How does an antibody grip a surface where positive and negative charges lie side by side, with aromatic rings among them? Each charged group gives up some of its water when covered, and a side chain that suits one may repel its neighbour. That is the problem posed by this site on a DUF4177 domain-containing protein from Bacillota.

The target sequence is: MIWQYKVFSVEHFLNSDKDLTMEEKLNKYGADGWELVGVLEKPSTGLGNPPEALDRESIVFKKAIKS

The starting binder, an antibody Fv, is: VH: EVQLLESGGGLVQPGGSLRLSCAASGFTISEYAMSWVRQAPGKGLEWVSAIVWMRNKTYYADSVKGRFTISRDNSKNTLYLQMNSLRDEDTAVYYCAKDRVLYVLRGFLDWGQGTLVTVSS VL: DIQMTQSPSSLSASVGDRVTITCQASQDIVTELNWYQQRPGKAPKLLIFEASELQTGVPSRFSGSGSGTDFTFTISSLQPEDIATYYCQQDFDTPLTFGQGTKLEIK

Co-folded model of the target and the binder:
Amino acid sequence: MIWQYKVFSVEHFLNSDKDLTMEEKLNKYGADGWELVGVLEKPSTGLGNPPEALDRESIVFKKAIKS
Amino acid sequence: EVQLLESGGGLVQPGGSLRLSCAASGFTISEYAMSWVRQAPGKGLEWVSAIVWMRNKTYYADSVKGRFTISRDNSKNTLYLQMNSLRDEDTAVYYCAKDRVLYVLRGFLDWGQGTLVTVSS
Amino acid sequence: DIQMTQSPSSLSASVGDRVTITCQASQDIVTELNWYQQRPGKAPKLLIFEASELQTGVPSRFSGSGSGTDFTFTISSLQPEDIATYYCQQDFDTPLTFGQGTKLEIK
């Protein structure tokens, strides 16, 4: 089994198709065979460190490529 | 085999109305997102309107919003575009298009051959 | 709205040439881009979806690549039947928008 992955920034995904509910946005890609894997988060560690660039969360989908 | 047959085009004066039809066969029209795409003579493609499965949600290009209404009759397997308050810039070939995947807009796979609408004084 | 800009607007090439057409989106559309061929007097035909996926029945000389804002469409060895206008189109967000088209002619 080989997986192809599609990755959006969460912010970018939420700002697309603003007329759609979250369920409808997910179904847009699900109807094309993409399964939601989850959200990849960057841990924020701010103890004693200077501010960093804004962290970006990613929403990840996978799709089976026939083996 | 999927077939889309547009009809209802013709010559109309500015301010007039037309209703375009797209008879579908080979698939169930209610299961796919359907769109109208137009092409002015010698110009590029312009998406006009879509109707999608989810809550029968309809979408319109700003250039036609308030004047055009997309609908479908599932018992006749037919898509419609009601065009009101027509303007010279609405002159185009109008294509009916079926999406490649169920329910959503992810690529126009099947197209009709188009119907010409001419808006002229 | 997402604006799609194609380059060039037209080109001439010889049979057997490698042809490249580019498409630039006004914002990041990830890979949510389709390519269409429209032969003179005909309806458009979907060639490539999702930036790089070849539609069933489309010859392998057609390909697409890119992500984000910059996308490329390639014909590896131009054939006489490839005379057409080519359009990119994004489906990342409504309104759905096409590039202005690239008219391809054979020398």

Every structure and binding outcome here is computed by a model, and none is measured in an assay. Binder residues carry HC for the heavy chain or LC for the light chain, and residues without a prefix belong to the target. Numbering runs sequentially along each chain.

At the outset, CDR-H3 lies against the target's helical residues K28, Y29, A31 and D32, while CDR-H2 reaches D19, L20 and E24. CDR-L1 and CDR-L2 gather around K6 on a strand, and CDR-L3 stretches from F8 and H12 to the loop bearing S16 and D17. Each round makes one or two replacements in the working design, the best so far, and is judged against it.

What happens if LC T31F puts an aromatic ring into CDR-L1? It is predicted to weaken binding greatly. The threonine hydrogen bonds to target K6, and with phenylalanine the model cannot place the antibody reliably. The ring has no hydroxyl to offer the lysine and needs more room, either of which may explain the loss.

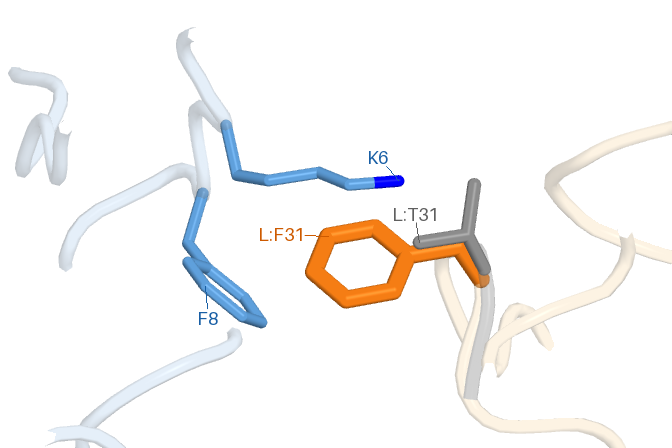
LC T31F is shown near target K6 and F8, with the old side chain in gray, the new one in orange and target residues in blue. Each close-up shows one of several predicted models, with close polar atoms joined by dashes; the text follows the consensus of the predictions, so the two can differ.

What about reversing a CDR-H3 charge with HC R106E while making LC F92N in CDR-L3? The pair is predicted to impair binding severely. HC R106 forms a salt bridge with D32 and rests against K28 and Y29, though it lies near the positive K6. LC F92 covers F8, H12 and S16, and its backbone hydrogen bonds to K28. No dependable arrangement emerges for the variant. Both an acid facing D32 and the loss of the ring could hurt, and this round cannot separate them.

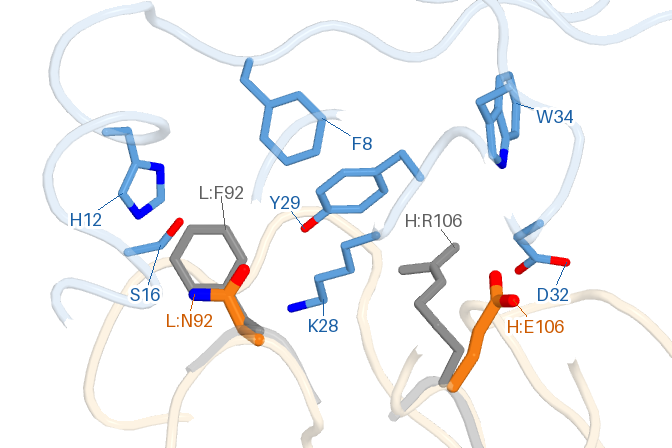
LC F92N and HC R106E are laid onto the earlier design's pose, beside target residues including F8, H12, K28 and D32.

How do two aromatic replacements fare, HC V104W in CDR-H3 and LC E50F in CDR-L2? They are expected to reduce affinity. Tryptophan keeps the valine's contacts with K28 and A31 and also reaches L20. Phenylalanine still lies against K6 and W34, and it removes a negative charge near D32, but the glutamate's salt bridge to K6 and hydrogen bond to W34 are gone. HC R106 also stops packing against K28, and their positive charges now lie close. The added bulk seems not to repay these costs, though neither replacement can be blamed alone.

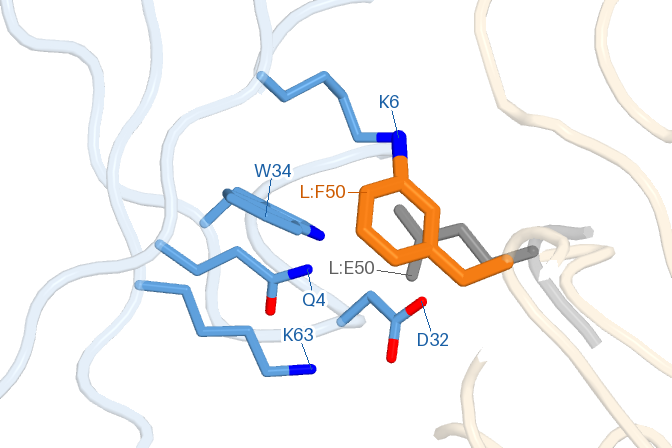
LC E50F is shown with target Q4, K6, D32, W34 and K63.

What follows when HC R100G removes a side chain from CDR-H3? By the model, the antibody is far less likely to bind. The arginine makes a salt bridge with target D32, and the glycine variant finds no convincing position on the target. The missing bridge is a plausible cause, although glycine may also loosen the loop.

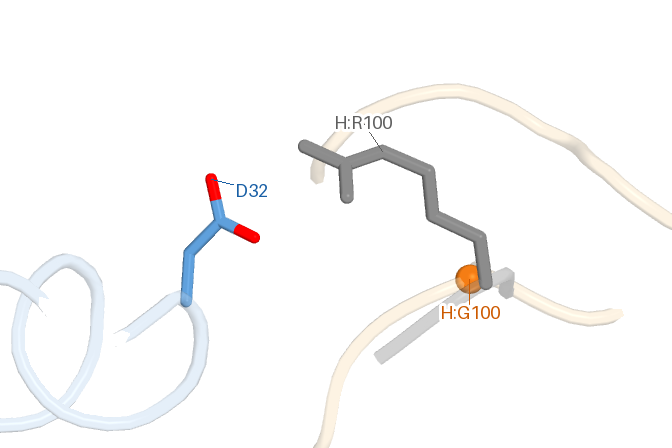
HC R100G is shown beside target D32.

And if HC L102A in CDR-H3 comes with LC T94I in CDR-L3? The pair is predicted to be tolerated, with no clear gain, and is not kept. Leucine and alanine both merely graze A31. The threonine only brushes D17, whereas the isoleucine makes a backbone hydrogen bond to it, and LC E32 gains packing against K6. These additions make no evident difference.

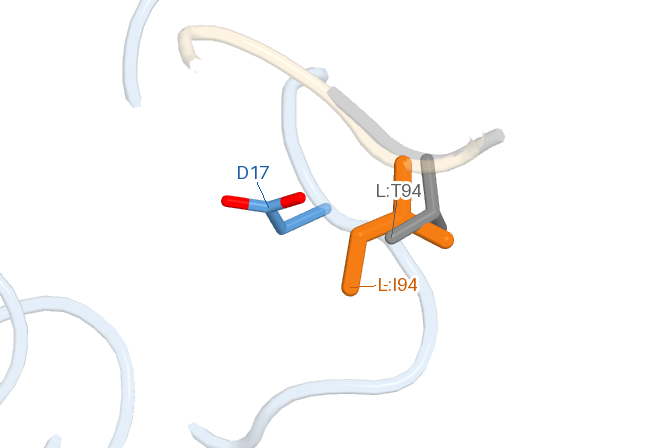
LC T94I is shown beside target D17.

What does LC D93G do, one position earlier in CDR-L3? It is predicted to weaken binding. The aspartate rests on S16 and hydrogen bonds to the backbone of D17, while sitting close to that residue's negative charge. Glycine removes the repulsion but only skims D17 and K28. Although LC T94 gains a backbone hydrogen bond to D17, the lost contacts or the extra flexibility apparently matter more.

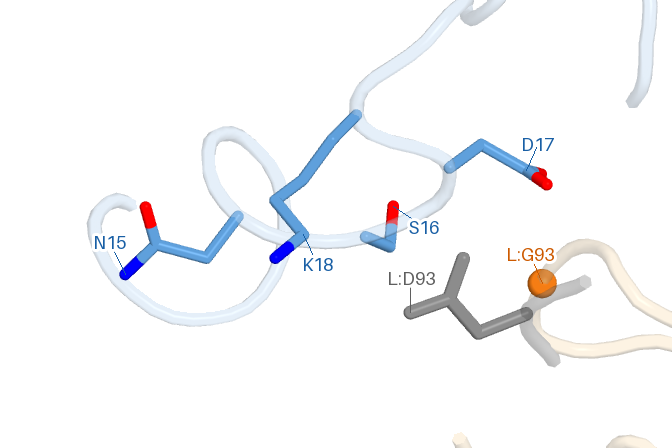
LC D93G is shown with target N15, S16, D17 and K18.

How does CDR-H2 respond to HC M54N? Predicted binding is about the same, so the methionine stays. It lies against target E24, while asparagine makes no lasting contact, which suggests that this packing contributes little.

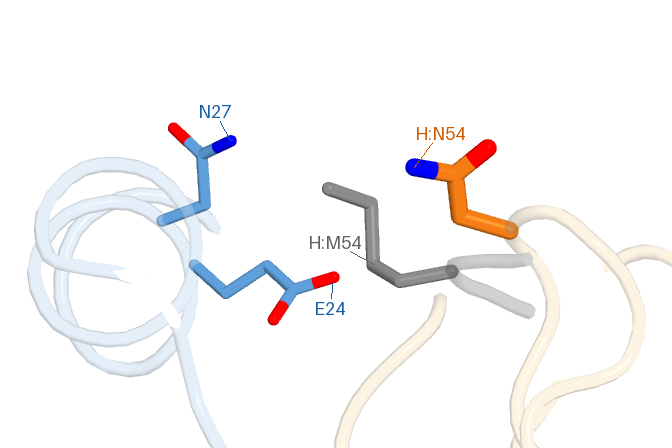
HC M54N is shown with target E24 and N27.

What if HC R100M places a long, neutral side chain in CDR-H3? This is predicted to be very damaging, and the model settles on no trustworthy complex. Methionine has much of arginine's reach but cannot form its salt bridge with D32. Flexibility alone now looks a poor explanation for the glycine result.

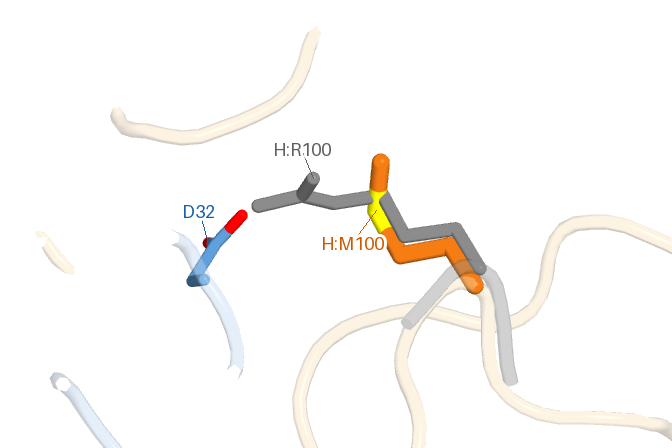
HC R100M is laid onto the earlier design's pose, beside target D32.

What, then, of HC R100K, which keeps the positive charge? It too is expected to reduce affinity sharply, again leaving the antibody's placement uncertain. Lysine could in principle pair with D32, but it is shorter and lacks the flat guanidinium group that can donate paired hydrogen bonds to a carboxylate. Taken with glycine and methionine, it suggests that this position needs arginine's geometry as well as its charge.

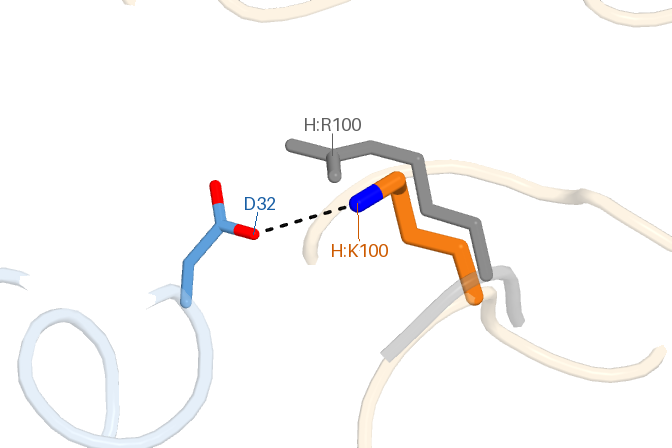
HC R100K is shown beside target D32.

What comes of making LC D93N and LC T94R together in CDR-L3? They are predicted to strengthen binding, and both enter the working design. Asparagine preserves the aspartate's contact with S16 and its hydrogen bond to the D17 backbone, without setting one acid beside another. Where threonine hardly reached D17, arginine makes a backbone hydrogen bond to it and leans on L20. A more positive CDR-L3 plausibly suits this acidic target loop, though the credit belongs to the pair.

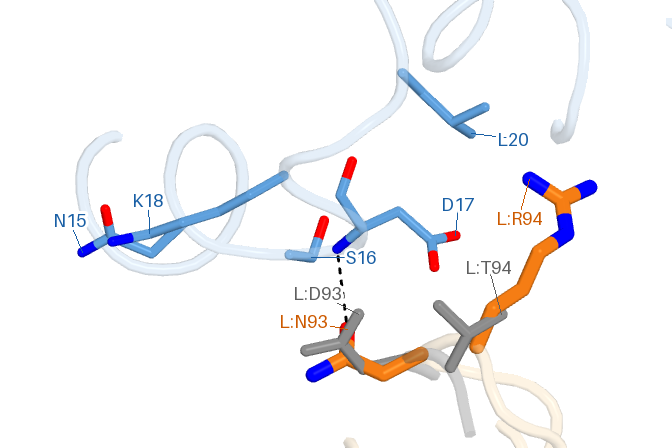
LC D93N and LC T94R are shown with target N15, S16, D17, K18 and L20.

What is the effect of HC V104T, which trades a methyl group for a hydroxyl in CDR-H3? It is predicted to improve binding and is carried forward. Valine touches K28 and A31, and threonine retains only K28. Elsewhere, HC K57 gains a hydrogen bond to the backbone of D19. A small polar group may be more comfortable beside a lysine, but the local contacts do not clearly explain the gain.

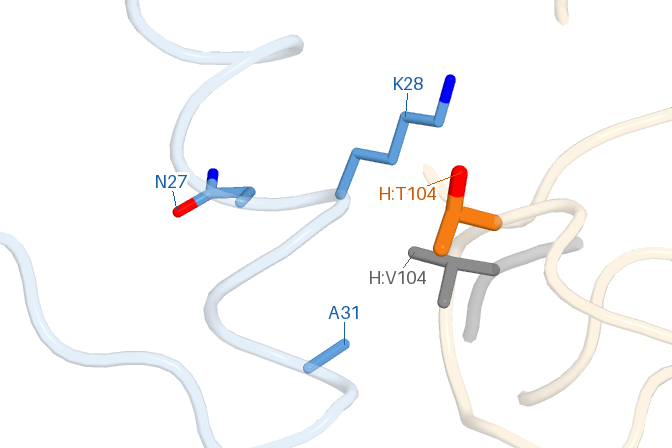
HC V104T is shown with target N27, K28 and A31.

How does LC E32F fare in CDR-L1? The model makes this variant much less likely to bind and gives it no reliable position. The glutamate forms a salt bridge with K6. Although target F8 and Y29 are nearby, a large nonpolar ring probably crowds the lysine or deprives it of a polar partner.

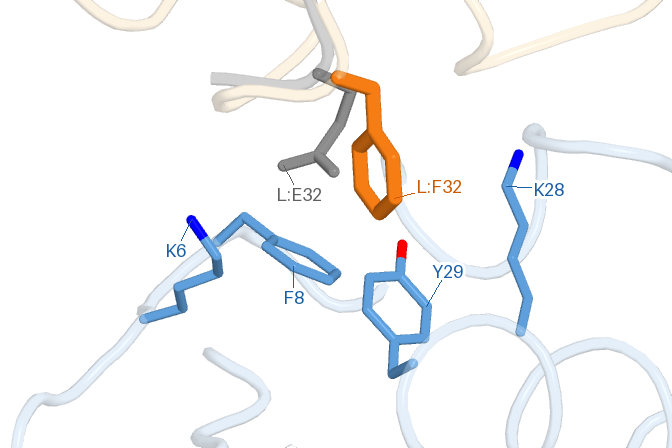
LC E32F is shown with target K6, F8, K28 and Y29.

What if LC N93S shortens a side chain in CDR-L3? It is predicted to be tolerated without advantage, so asparagine remains. Both residues hydrogen bond to the D17 backbone, and serine also touches S16, which asparagine no longer does in this working design. Set beside the glycine result, this suggests that the position favors a small polar side chain able to keep that bond.

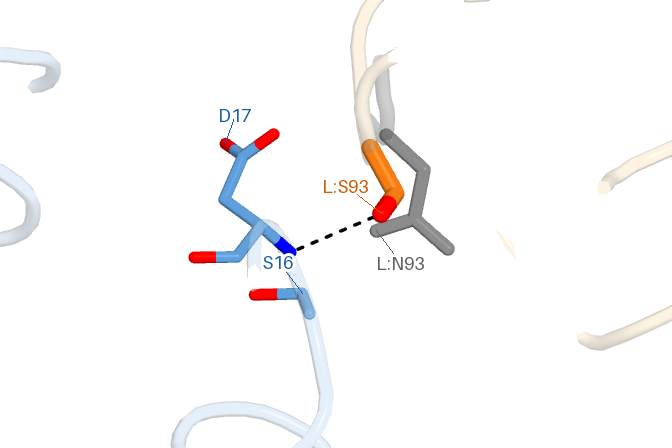
LC N93S is shown with target S16 and D17.

What happens when LC E32N puts a neutral amide into CDR-L1? It is expected to enhance affinity, and it joins the working design. The salt bridge to K6 gives way to hydrogen bonds with both K6 and Y29. LC V30 now also lies against K6, and LC R94 gains salt bridges with D17 and D19, while LC E50 loses its hydrogen bond to W34. Since LC E50 still supplies a counter-charge for K6, LC position 32 seems to need polarity and fit more than charge, which agrees with the phenylalanine result.

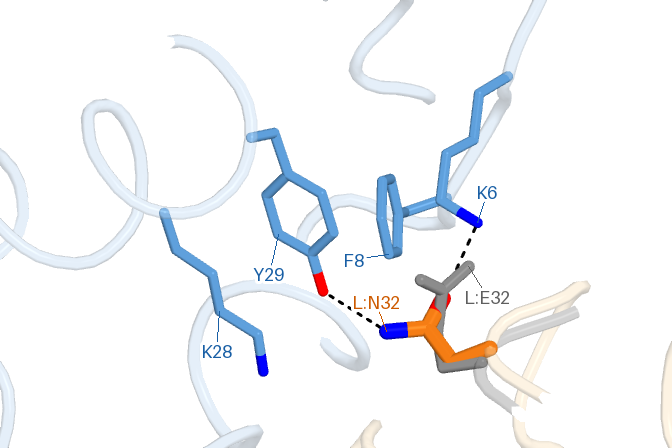
LC E32N is shown with target K6, F8, K28 and Y29.

What does a positive charge do in CDR-L2, as LC L54R? Predicted binding is essentially unchanged, and the replacement is left behind. Neither leucine nor arginine holds a contact with the target, so the charge has no evident partner.

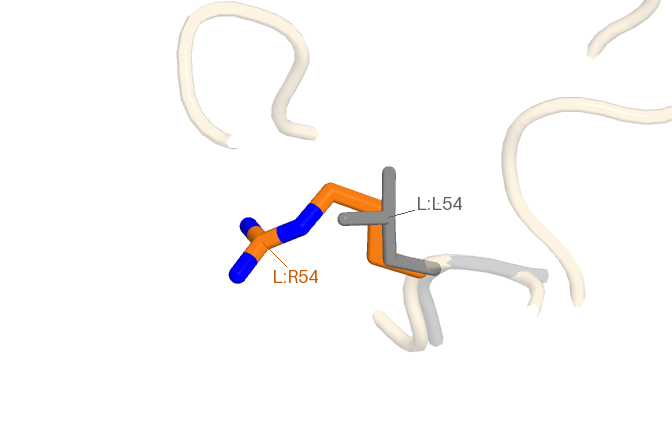
LC L54R is shown, with no target residue near enough to draw.

And a positive charge in CDR-H2, as HC M54R? Expected affinity stays about level, and the working design stands. By now the methionine has no persistent contact, and arginine finds none either. As with asparagine earlier, the identity of this residue appears to matter little.

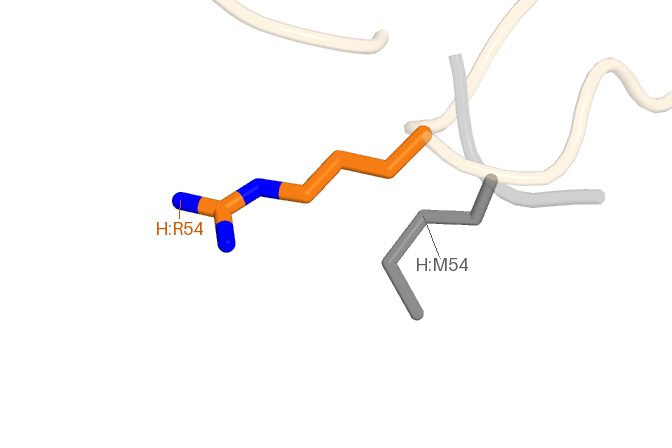
HC M54R is shown, with no target residue within drawing range.

How about slightly enlarging another CDR-H2 residue with HC V52I? It is predicted to be neutral and is not adopted. Neither valine nor isoleucine steadily engages the target. HC R55 recovers a salt bridge with E24 that it had in the starting design, without evident benefit.

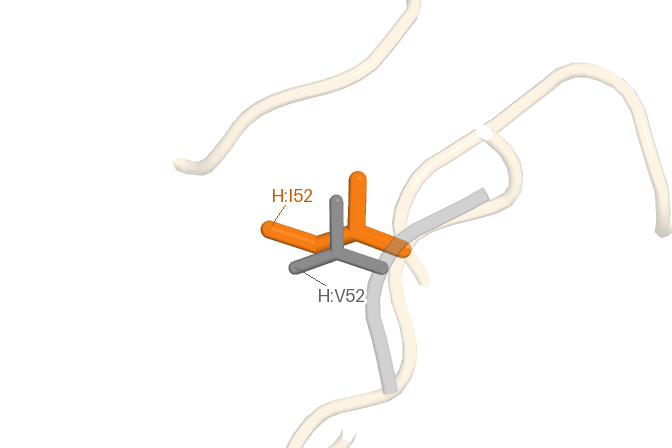
HC V52I is shown, with no target residue close enough to include.

What results from HC K57Y in CDR-H2 together with HC T104A in CDR-H3? By the model, the variant is about as likely to bind, and neither replacement is kept. The lysine forms salt bridges with D19 and E24 and hydrogen bonds to the D19 backbone, whereas tyrosine lies against E24 and hydrogen bonds to it. Alanine keeps the threonine's contact with K28, and LC R94 loses its packing against D17. The new contacts may make up for the old, or the two replacements may offset each other.

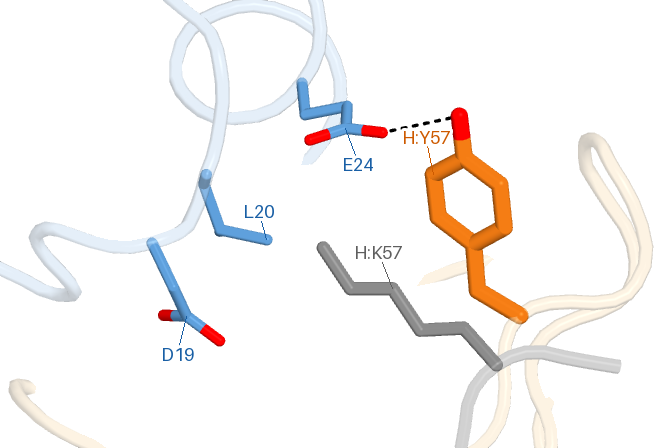
HC K57Y is shown with target D19, L20 and E24.

The best design overall carries HC V104T, LC E32N, LC D93N and LC T94R. It is predicted to bind far better than the starting design, with moderate confidence in the modelled interface.

Its sequence is: VH: EVQLLESGGGLVQPGGSLRLSCAASGFTISEYAMSWVRQAPGKGLEWVSAIVWMRNKTYYADSVKGRFTISRDNSKNTLYLQMNSLRDEDTAVYYCAKDRVLYTLRGFLDWGQGTLVTVSS VL: DIQMTQSPSSLSASVGDRVTITCQASQDIVTNLNWYQQRPGKAPKLLIFEASELQTGVPSRFSGSGSGTDFTFTISSLQPEDIATYYCQQDFNRPLTFGQGTKLEIK

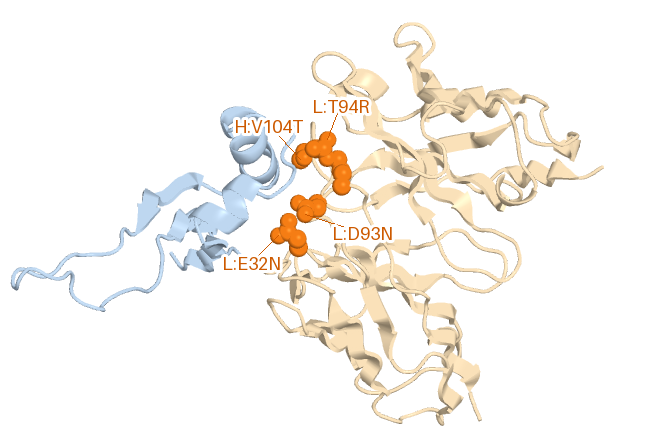
The whole final complex is shown with the target in pale blue, the binder in pale orange and the side chains that differ from the start as orange spheres.

So what does this target want from a binder? At its helix, the predictions favor arginines at HC 100 and HC 106, both paired with D32, with the firmer evidence for HC R100. Against K28 they prefer threonine to valine at HC 104. Around K6 they favor polar partners: a hydroxyl at LC 31, an amide at LC 32 and probably an acid at LC 50. LC F92 supplies aromatic packing over F8 and H12, although, like HC R106 and LC E50, it is only ever replaced as part of a pair. At the acidic loop bearing D17 and D19, they favor a small, neutral hydrogen bonding residue at LC 93 together with arginine at LC 94.

The replacements tried at HC 52, HC 54 and LC 54 offer little. The predictions argue against phenylalanine in place of the polar residues around K6, against glycine at LC 93, and against giving up HC R100, even for lysine.